Interviewer: The target is a bacterial acyl carrier protein, with this sequence: MDEPLFAAIRRIAADVFGVPVDQITPASSHDSIENWDSIHHLNLVLSLEHAFSVQFEPEQIQQMLSIDLVVRQVREAMARRDAGTSR

The starting nanobody, numbered sequentially along its chain, is: EVQLQASGGGLVQAGGSLRLSCAASGRTRMITYMAWFRQAPGKEREFVTAIFLPTGSTSYTDSVKGRFTISRDNAKNTVYLEMNSLKPEDTAVYYCATSRSFDPSKSPTEEEYDYWGQGTQVTVSS

A model of the two together, with the target as the first chain:
């Protein structure tokens, strides 16, 4: 787990869900964060796209079931972004 | 893991109104679309309307536009279909369905709906 990437995502998620940053762990999920529903999930996705200058495919969005999975999808999207901007 | 209970169907005269309800239970947090489909006797099931829950954006098939309204109550696990100015061609079994598609630009195709209710009969007499 990339510590700086996780820390940035954790802060974004805490802001979106309206919870203290300490409450966000890699295991945090739709089941453990009360207001992590589809509406807040969209807000999280849009915030991540803005923060990391990436675009997620619908299937990537659907796989963001927990914070550690969010981190994986952000890392994959950044890799795809970097591959697309460099030859 | 999601159960859908559709209700509110019945027999009405042409020009009448009905309100259908669809309640979802179980693992509902990541439902992104709720929709109504209908199937008339001898016909294929067809899309009627859907709501994209994250934004509240709605879509309607042309034949019901202006007459039907989909809405969601505060519980967010129930959708309604307000059907006004009913016509005999609206006669069908109405099914509610849910999807987890996260594509707001295109309503899910019938195959992309994960869970389906048992349906409720709407009969419109002339």
């Amino acid at each position: 787990m990339d510590e700086p990437l996780f820390a940035a995502i954790r802060r974004i998620a805490a802001d979106v869900f309206g919870v203290p940053v300490d409450q966000i762990t890699p295991a945090s999920s739709h089941d453990s964060i009360e207001n992590w529903d589809s509406i807040h999930h969209l807000n999280l996705v849009l915030s991540l796209e803005h923060a990391f200058s990436v675009q997620f495919e619908p299937e990537q969005i659907q796989q963001m079931l927990s914070i550690d999975l969010v981190v994986r999808q952000v890392r994959e999207a950044m890799a795809r972004r970097d591959a697309g901007t460099s030859r | 893991e999601v159960q859908l209970q559709a209700s509110g169907g019945g027999l009405v005269q042409a020009g009448g109104s009905l309100r259908l309800s669809c309640a979802a239970s179980g693992r509902t947090r990541m439902i992104t679309y709720m929709a109504w489909f209908r199937q008339a006797p001898g016909k294929e099931r067809e899309f009627v309307t859907a709501i994209f829950l994250p934004t509240g954006s709605t879509s309607y098939t042309d034949s019901v536009k202006g007459r039907f309204t989909i809405s969601r109550d505060n519980a967010k696990n129930t959708v309604y279909l307000e059907m006004n100015s009913l016509k005999p061609e609206d006669t069908a079994v109405y099914y509610c369905a849910t999807s987890r598609s996260f594509d707001p630009s295109k309503s899910p195709t019938e195959e992309e709906y994960d869970y389906w209710g048992q349906g409720t009969q709407v009969t419109v007499s002339s």

Designer: All structures and changes in binding described here are computed, and none is measured.

Interviewer: What does R100N do in the binder's CDR3?

Designer: It is predicted to bind much more tightly and becomes the parent sequence. Both residues only graze target Q62, but binder F102 gains packing against target P58 and a backbone hydrogen bond to Q62. The smaller, neutral side chain may let the loop settle better.

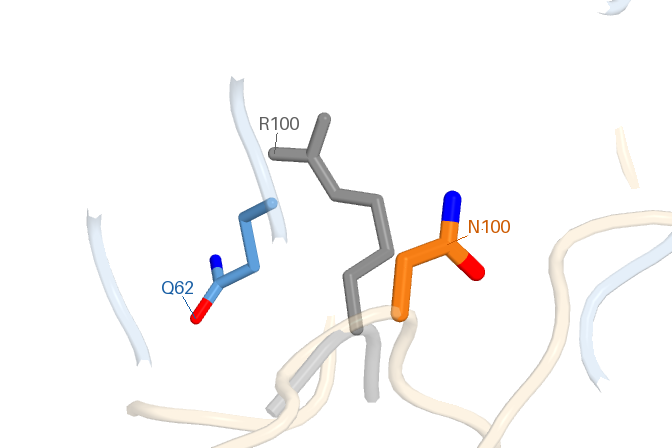
R100N beside target Q62, with the old side chain gray, the new one orange and target residues blue. Here and below, any dashes link polar atoms that lie close in one sampled model; the text follows the consensus of the predictions, so the two can differ.

Interviewer: And R29M, in CDR1?

Designer: That is predicted to be very harmful. The arginine hydrogen-bonds to the backbone of target H30, I33 and E34 and lies against E34 and D37, while its own backbone bonds to that of S38. Methionine's side chain cannot donate hydrogen bonds, which probably explains why no reliable binding arrangement emerges.

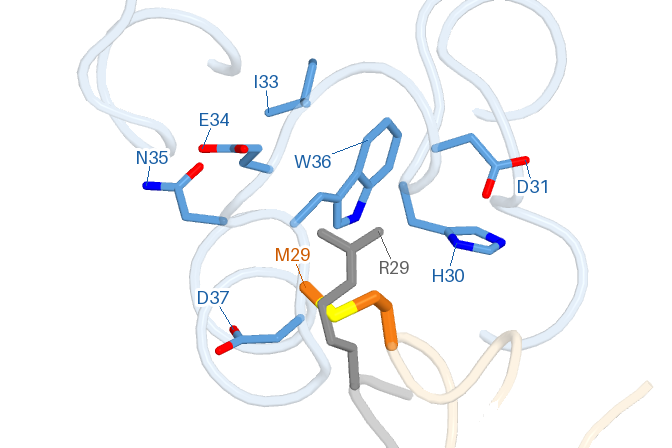
R29M with target residues H30 through D37.

Interviewer: What about F102A in CDR3?

Designer: This candidate is predicted to bind far more weakly. The phenylalanine rests against target H41, P58, I61 and Q62. A methyl group presumably leaves that largely nonpolar surface uncovered, and the complex becomes uncertain.

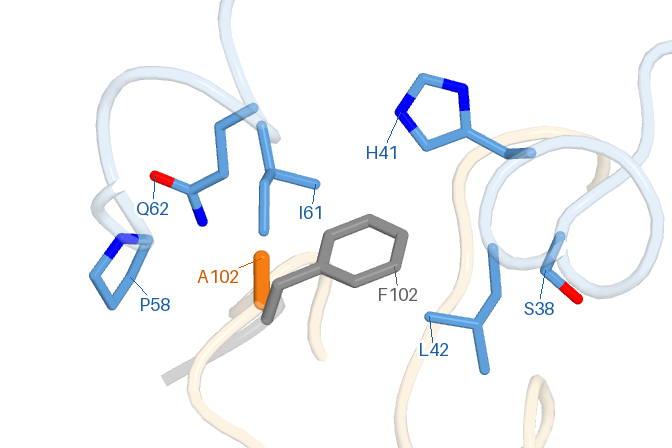
F102A with target H41, P58, I61 and Q62.

Interviewer: How does R29D fare?

Designer: Much weaker binding is predicted, without a dependable placement. Aspartate cannot supply the arginine's hydrogen bonds, and its negative charge would likely be repelled by target E34 and D37.

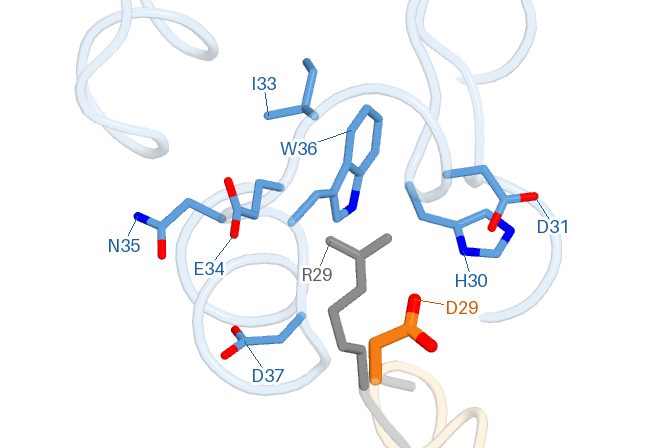
R29D laid onto the parent's pose, with target H30 through D37.

Interviewer: What happens with P54V in CDR2?

Designer: It is predicted to bind more weakly. Valine touches target S38, I39 and L42 just as proline does, so the contacts don't explain the loss. Proline's rigid ring may help shape the loop.

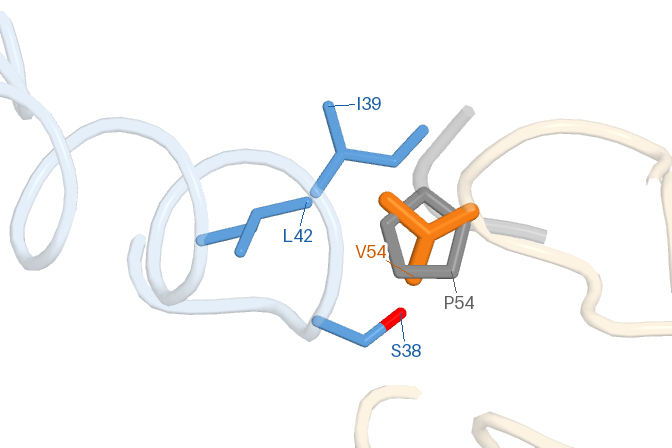
P54V with target S38, I39 and L42.

Interviewer: And P54D?

Designer: The replacement is predicted to be strongly harmful, and the binder's position becomes unclear. Besides removing the ring, it would put a charge against hydrophobic target I39 and L42, which is probably costly.

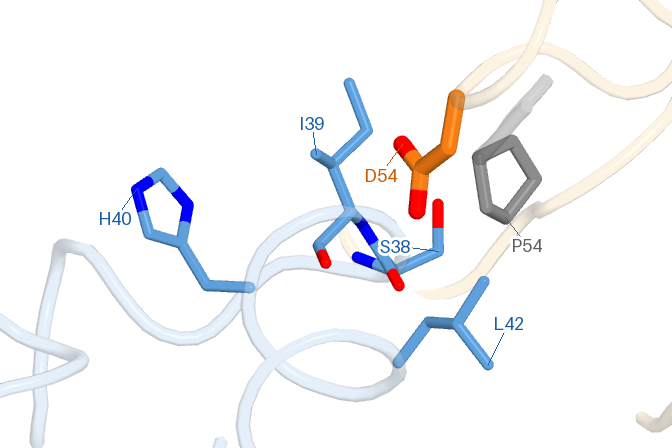
P54D laid onto the parent's pose, with target S38, I39, H40 and L42.

Interviewer: What does N100P do?

Designer: It is predicted to bind far more weakly, with no trustworthy complex. The asparagine hardly reaches target Q62, so lost contact explains little. Proline restricts the backbone and may distort the loop carrying binder F102.

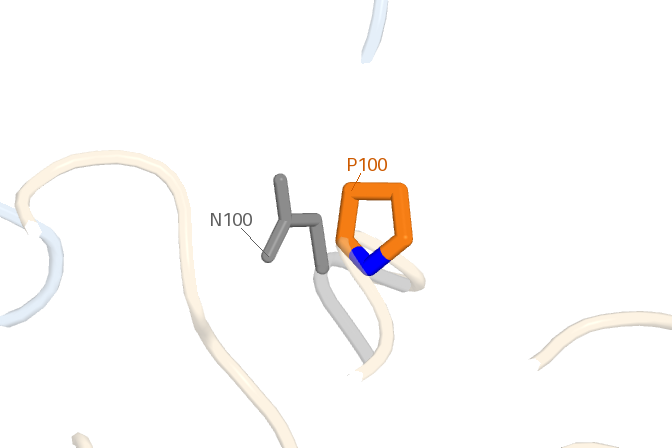
N100P, with no target residue near enough to be drawn.

Interviewer: How about I31N/P54L, spanning CDR1 and CDR2?

Designer: Together they are predicted to be very harmful, leaving the arrangement unresolved. Binder I31 hydrogen-bonds through its backbone to target S38, which P54 also touches. Either replacement could disturb the fit there, and their effects cannot be separated.

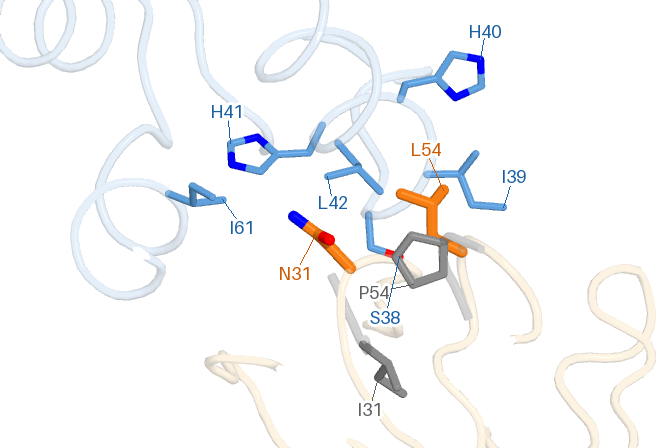
I31N/P54L laid onto the parent's pose, with target S38 through L42 and I61.

Interviewer: What about F102S?

Designer: This is predicted to bind much more weakly, with no settled placement. Small, polar serine seems no more able than alanine to cover target H41, P58 and I61.

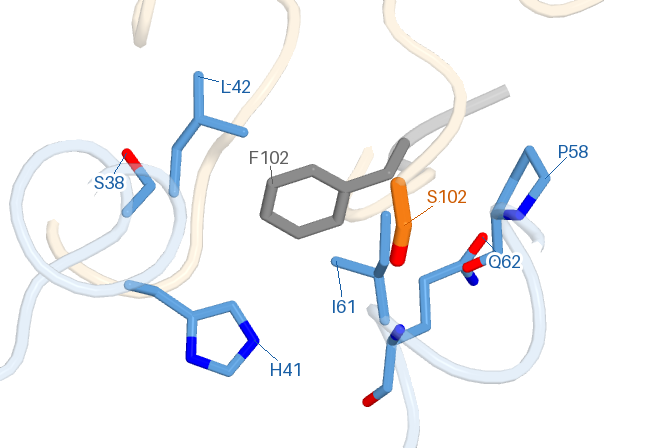
F102S laid onto the parent's pose, with target H41, P58, I61 and Q62.

Interviewer: And I31Y/F102I?

Designer: Far weaker binding is predicted, and no convincing complex forms. Tyrosine adds bulk near target S38, while isoleucine keeps position 102 hydrophobic but lacks a broad, flat ring. Either could be responsible.

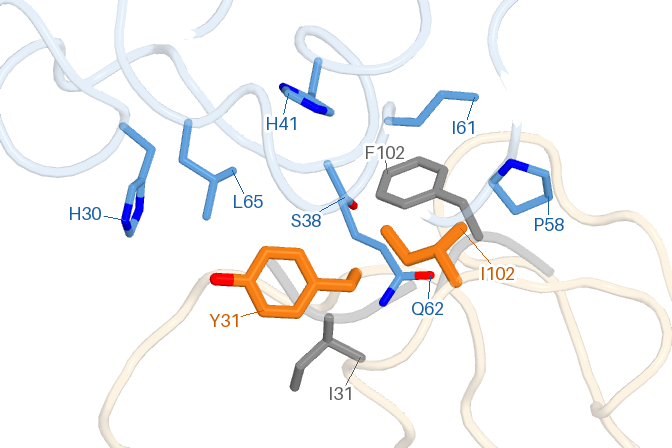
I31Y/F102I laid onto the parent's pose, with target H30, S38, H41, P58 and I61.

Interviewer: What comes of M30S/F52H, in CDR1 and CDR2?

Designer: The pair is predicted to be highly harmful, with the docking left in doubt. Binder M30 nestles against target H30, D37, S38 and H41, whereas F52 only brushes target L42. Shortening the methionine is a plausible cause, but nothing isolates it.

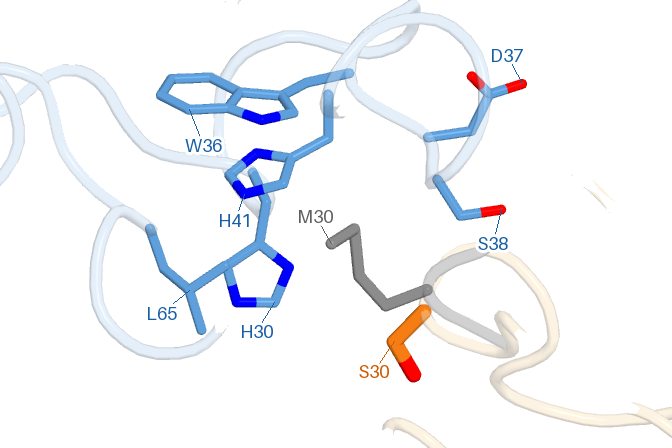
M30S laid onto the parent's pose, with target H30, W36, D37, S38 and H41.

Interviewer: What does R29K do?

Designer: It is predicted to bind much more tightly, so the parent sequence now carries R100N/R29K. Lysine keeps the hydrogen bonds to the target backbone and the packing on D37. Packing on target E34 disappears, as does binder F102's hydrogen bond to Q62, so the contacts don't account for the gain. Perhaps the compact ammonium group fits among the backbone oxygens better while preserving the positive charge.

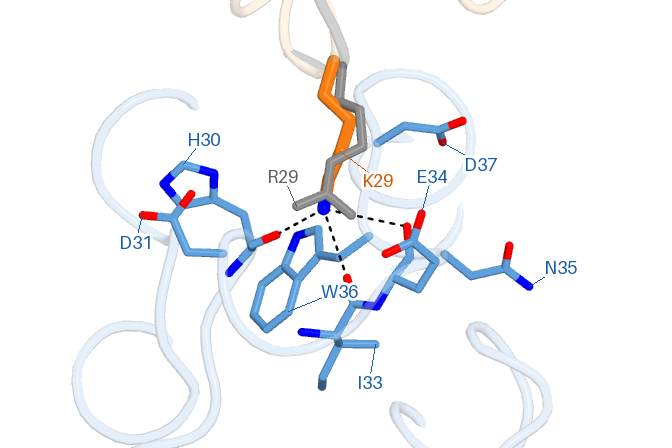
R29K with target residues H30 through D37.

Interviewer: How does M30K/P54G compare with that?

Designer: It is predicted to bind far more weakly, with no reliable arrangement. Lysine brings a charge where methionine packs against target H30 and H41, and glycine removes the ring that meets I39 and L42. Either or both may matter.

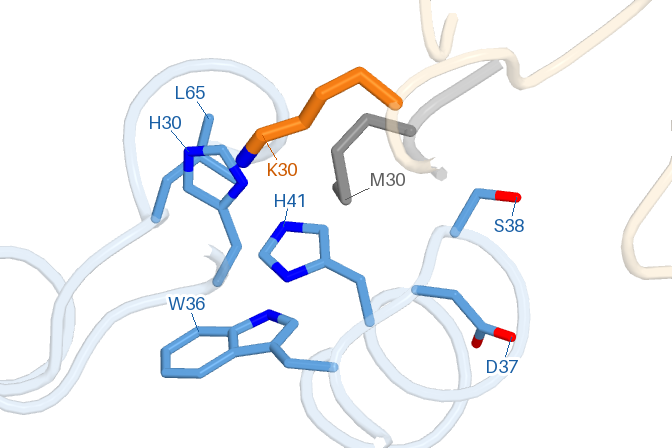
M30K laid onto the parent's pose, with target H30, W36, D37, S38 and H41.

Interviewer: And I31L/P54G?

Designer: This too is predicted to be very harmful, and the complex is uncertain. Leucine could in principle keep the backbone bond to target S38. Suspicion falls on glycine, which may loosen CDR2, but it is never tested alone.

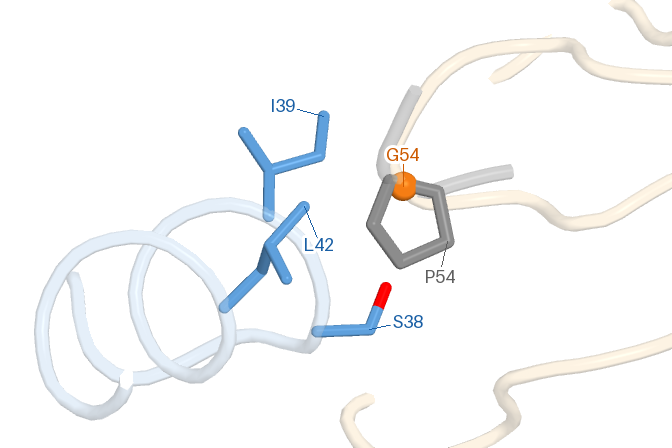
P54G with target S38, I39 and L42.

Interviewer: What about D103E in CDR3?

Designer: Weaker binding is predicted. Aspartate touches target P58 and sits near the like-charged E59. Glutamate keeps the P58 contact without that close approach, and binder F102 regains its bond to Q62, but binder P54 loses touch with target I39. The longer side chain may shift the binder slightly.

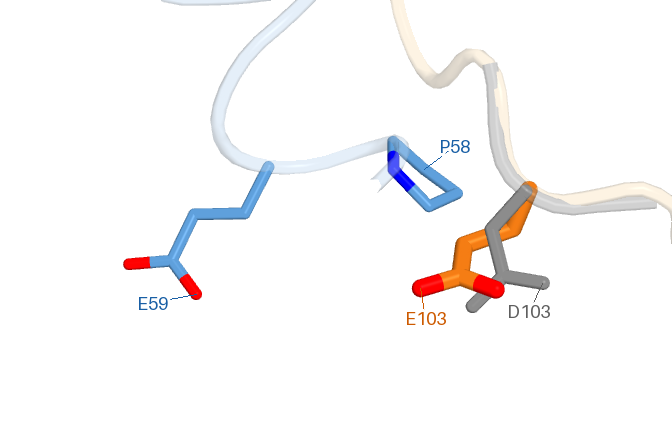
D103E with target P58 and E59.

Interviewer: And D103F?

Designer: It is predicted to bind much more weakly. The ring lies against target P58 and E59, and binder N100 and F102 gain backbone hydrogen bonds to Q62, while P54 again loses I39. Added contacts don't guarantee improvement, and this position may simply suit a short side chain.

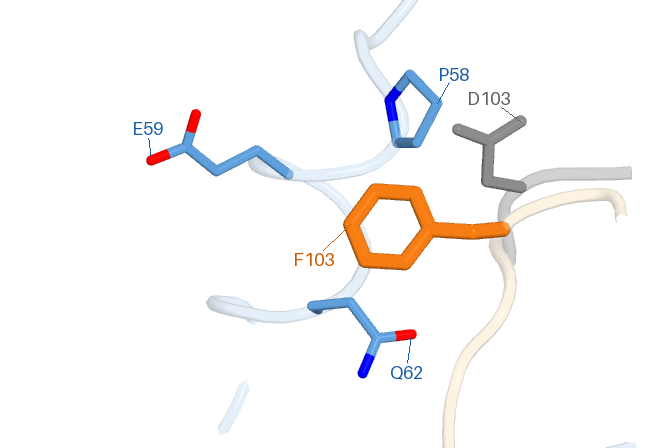
D103F with target P58, E59 and Q62.

Interviewer: What happens with F102W/E112G, both in CDR3?

Designer: The pair is predicted to be helpful and joins the parent sequence. Tryptophan keeps phenylalanine's contacts with target H41, L42, P58, I61 and Q62 and also reaches S38. Binder P54 loses I39 here too, so that contact appears dispensable. Position 112 makes no lasting target contact before or after. The larger ring is a plausible source of the gain, but neither replacement is tested alone.

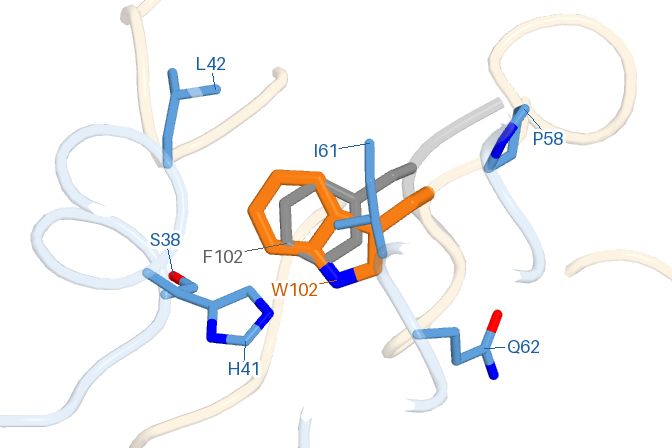
F102W with target S38, H41, L42, P58, I61 and Q62.

Interviewer: And P54D/D103L?

Designer: This candidate is predicted to bind far more weakly, with no dependable placement. Aspartate replaces the proline against target S38 and L42, and leucine adds bulk beside P58. P54D alone is predicted to be very harmful in an earlier parent, so it may be enough to explain this.

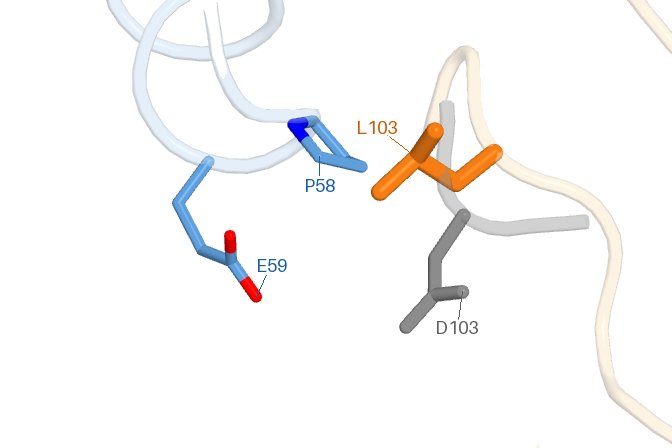
D103L laid onto the parent's pose, with target P58 and E59.

Interviewer: Which design comes out best overall?

Designer: The one carrying R29K/R100N/F102W/E112G, which is predicted to bind much more tightly than the start, with a confidently modelled interface. Its sequence is: EVQLQASGGGLVQAGGSLRLSCAASGRTKMITYMAWFRQAPGKEREFVTAIFLPTGSTSYTDSVKGRFTISRDNAKNTVYLEMNSLKPEDTAVYYCATSNSWDPSKSPTEEGYDYWGQGTQVTVSS

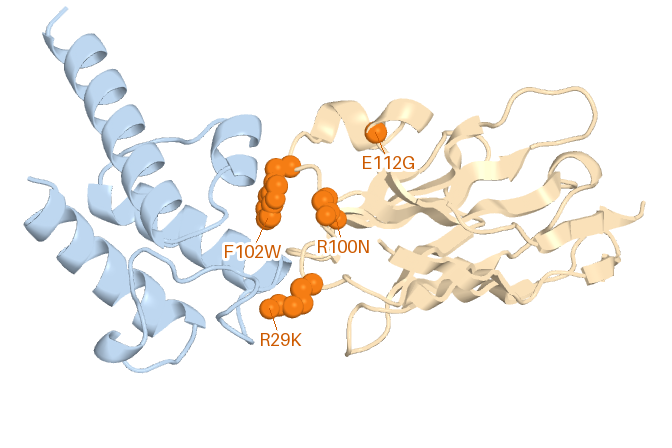
The final complex, with the target pale blue, the binder pale orange and side chains that differ from the start as orange spheres.

Interviewer: What does this target want from a binder?

Designer: At the target's acidic loop, the predictions favor a positive hydrogen-bond donor at binder position 29, with lysine ahead of arginine. Over target H41, L42, P58 and I61, they favor a large aromatic ring at binder position 102. They also prefer proline at 54, aspartate at 103 and asparagine at 100, the last probably for loop shape.

Binder M30 packs against the target and I31 bonds to S38, though both are changed only alongside other replacements. Binder R27 forms a salt bridge with target D31, and framework K76 touches target I39, but neither is varied.

The predictions argue against methionine or aspartate at 29, small side chains at 102, valine or aspartate at 54, proline at 100 and larger side chains at 103.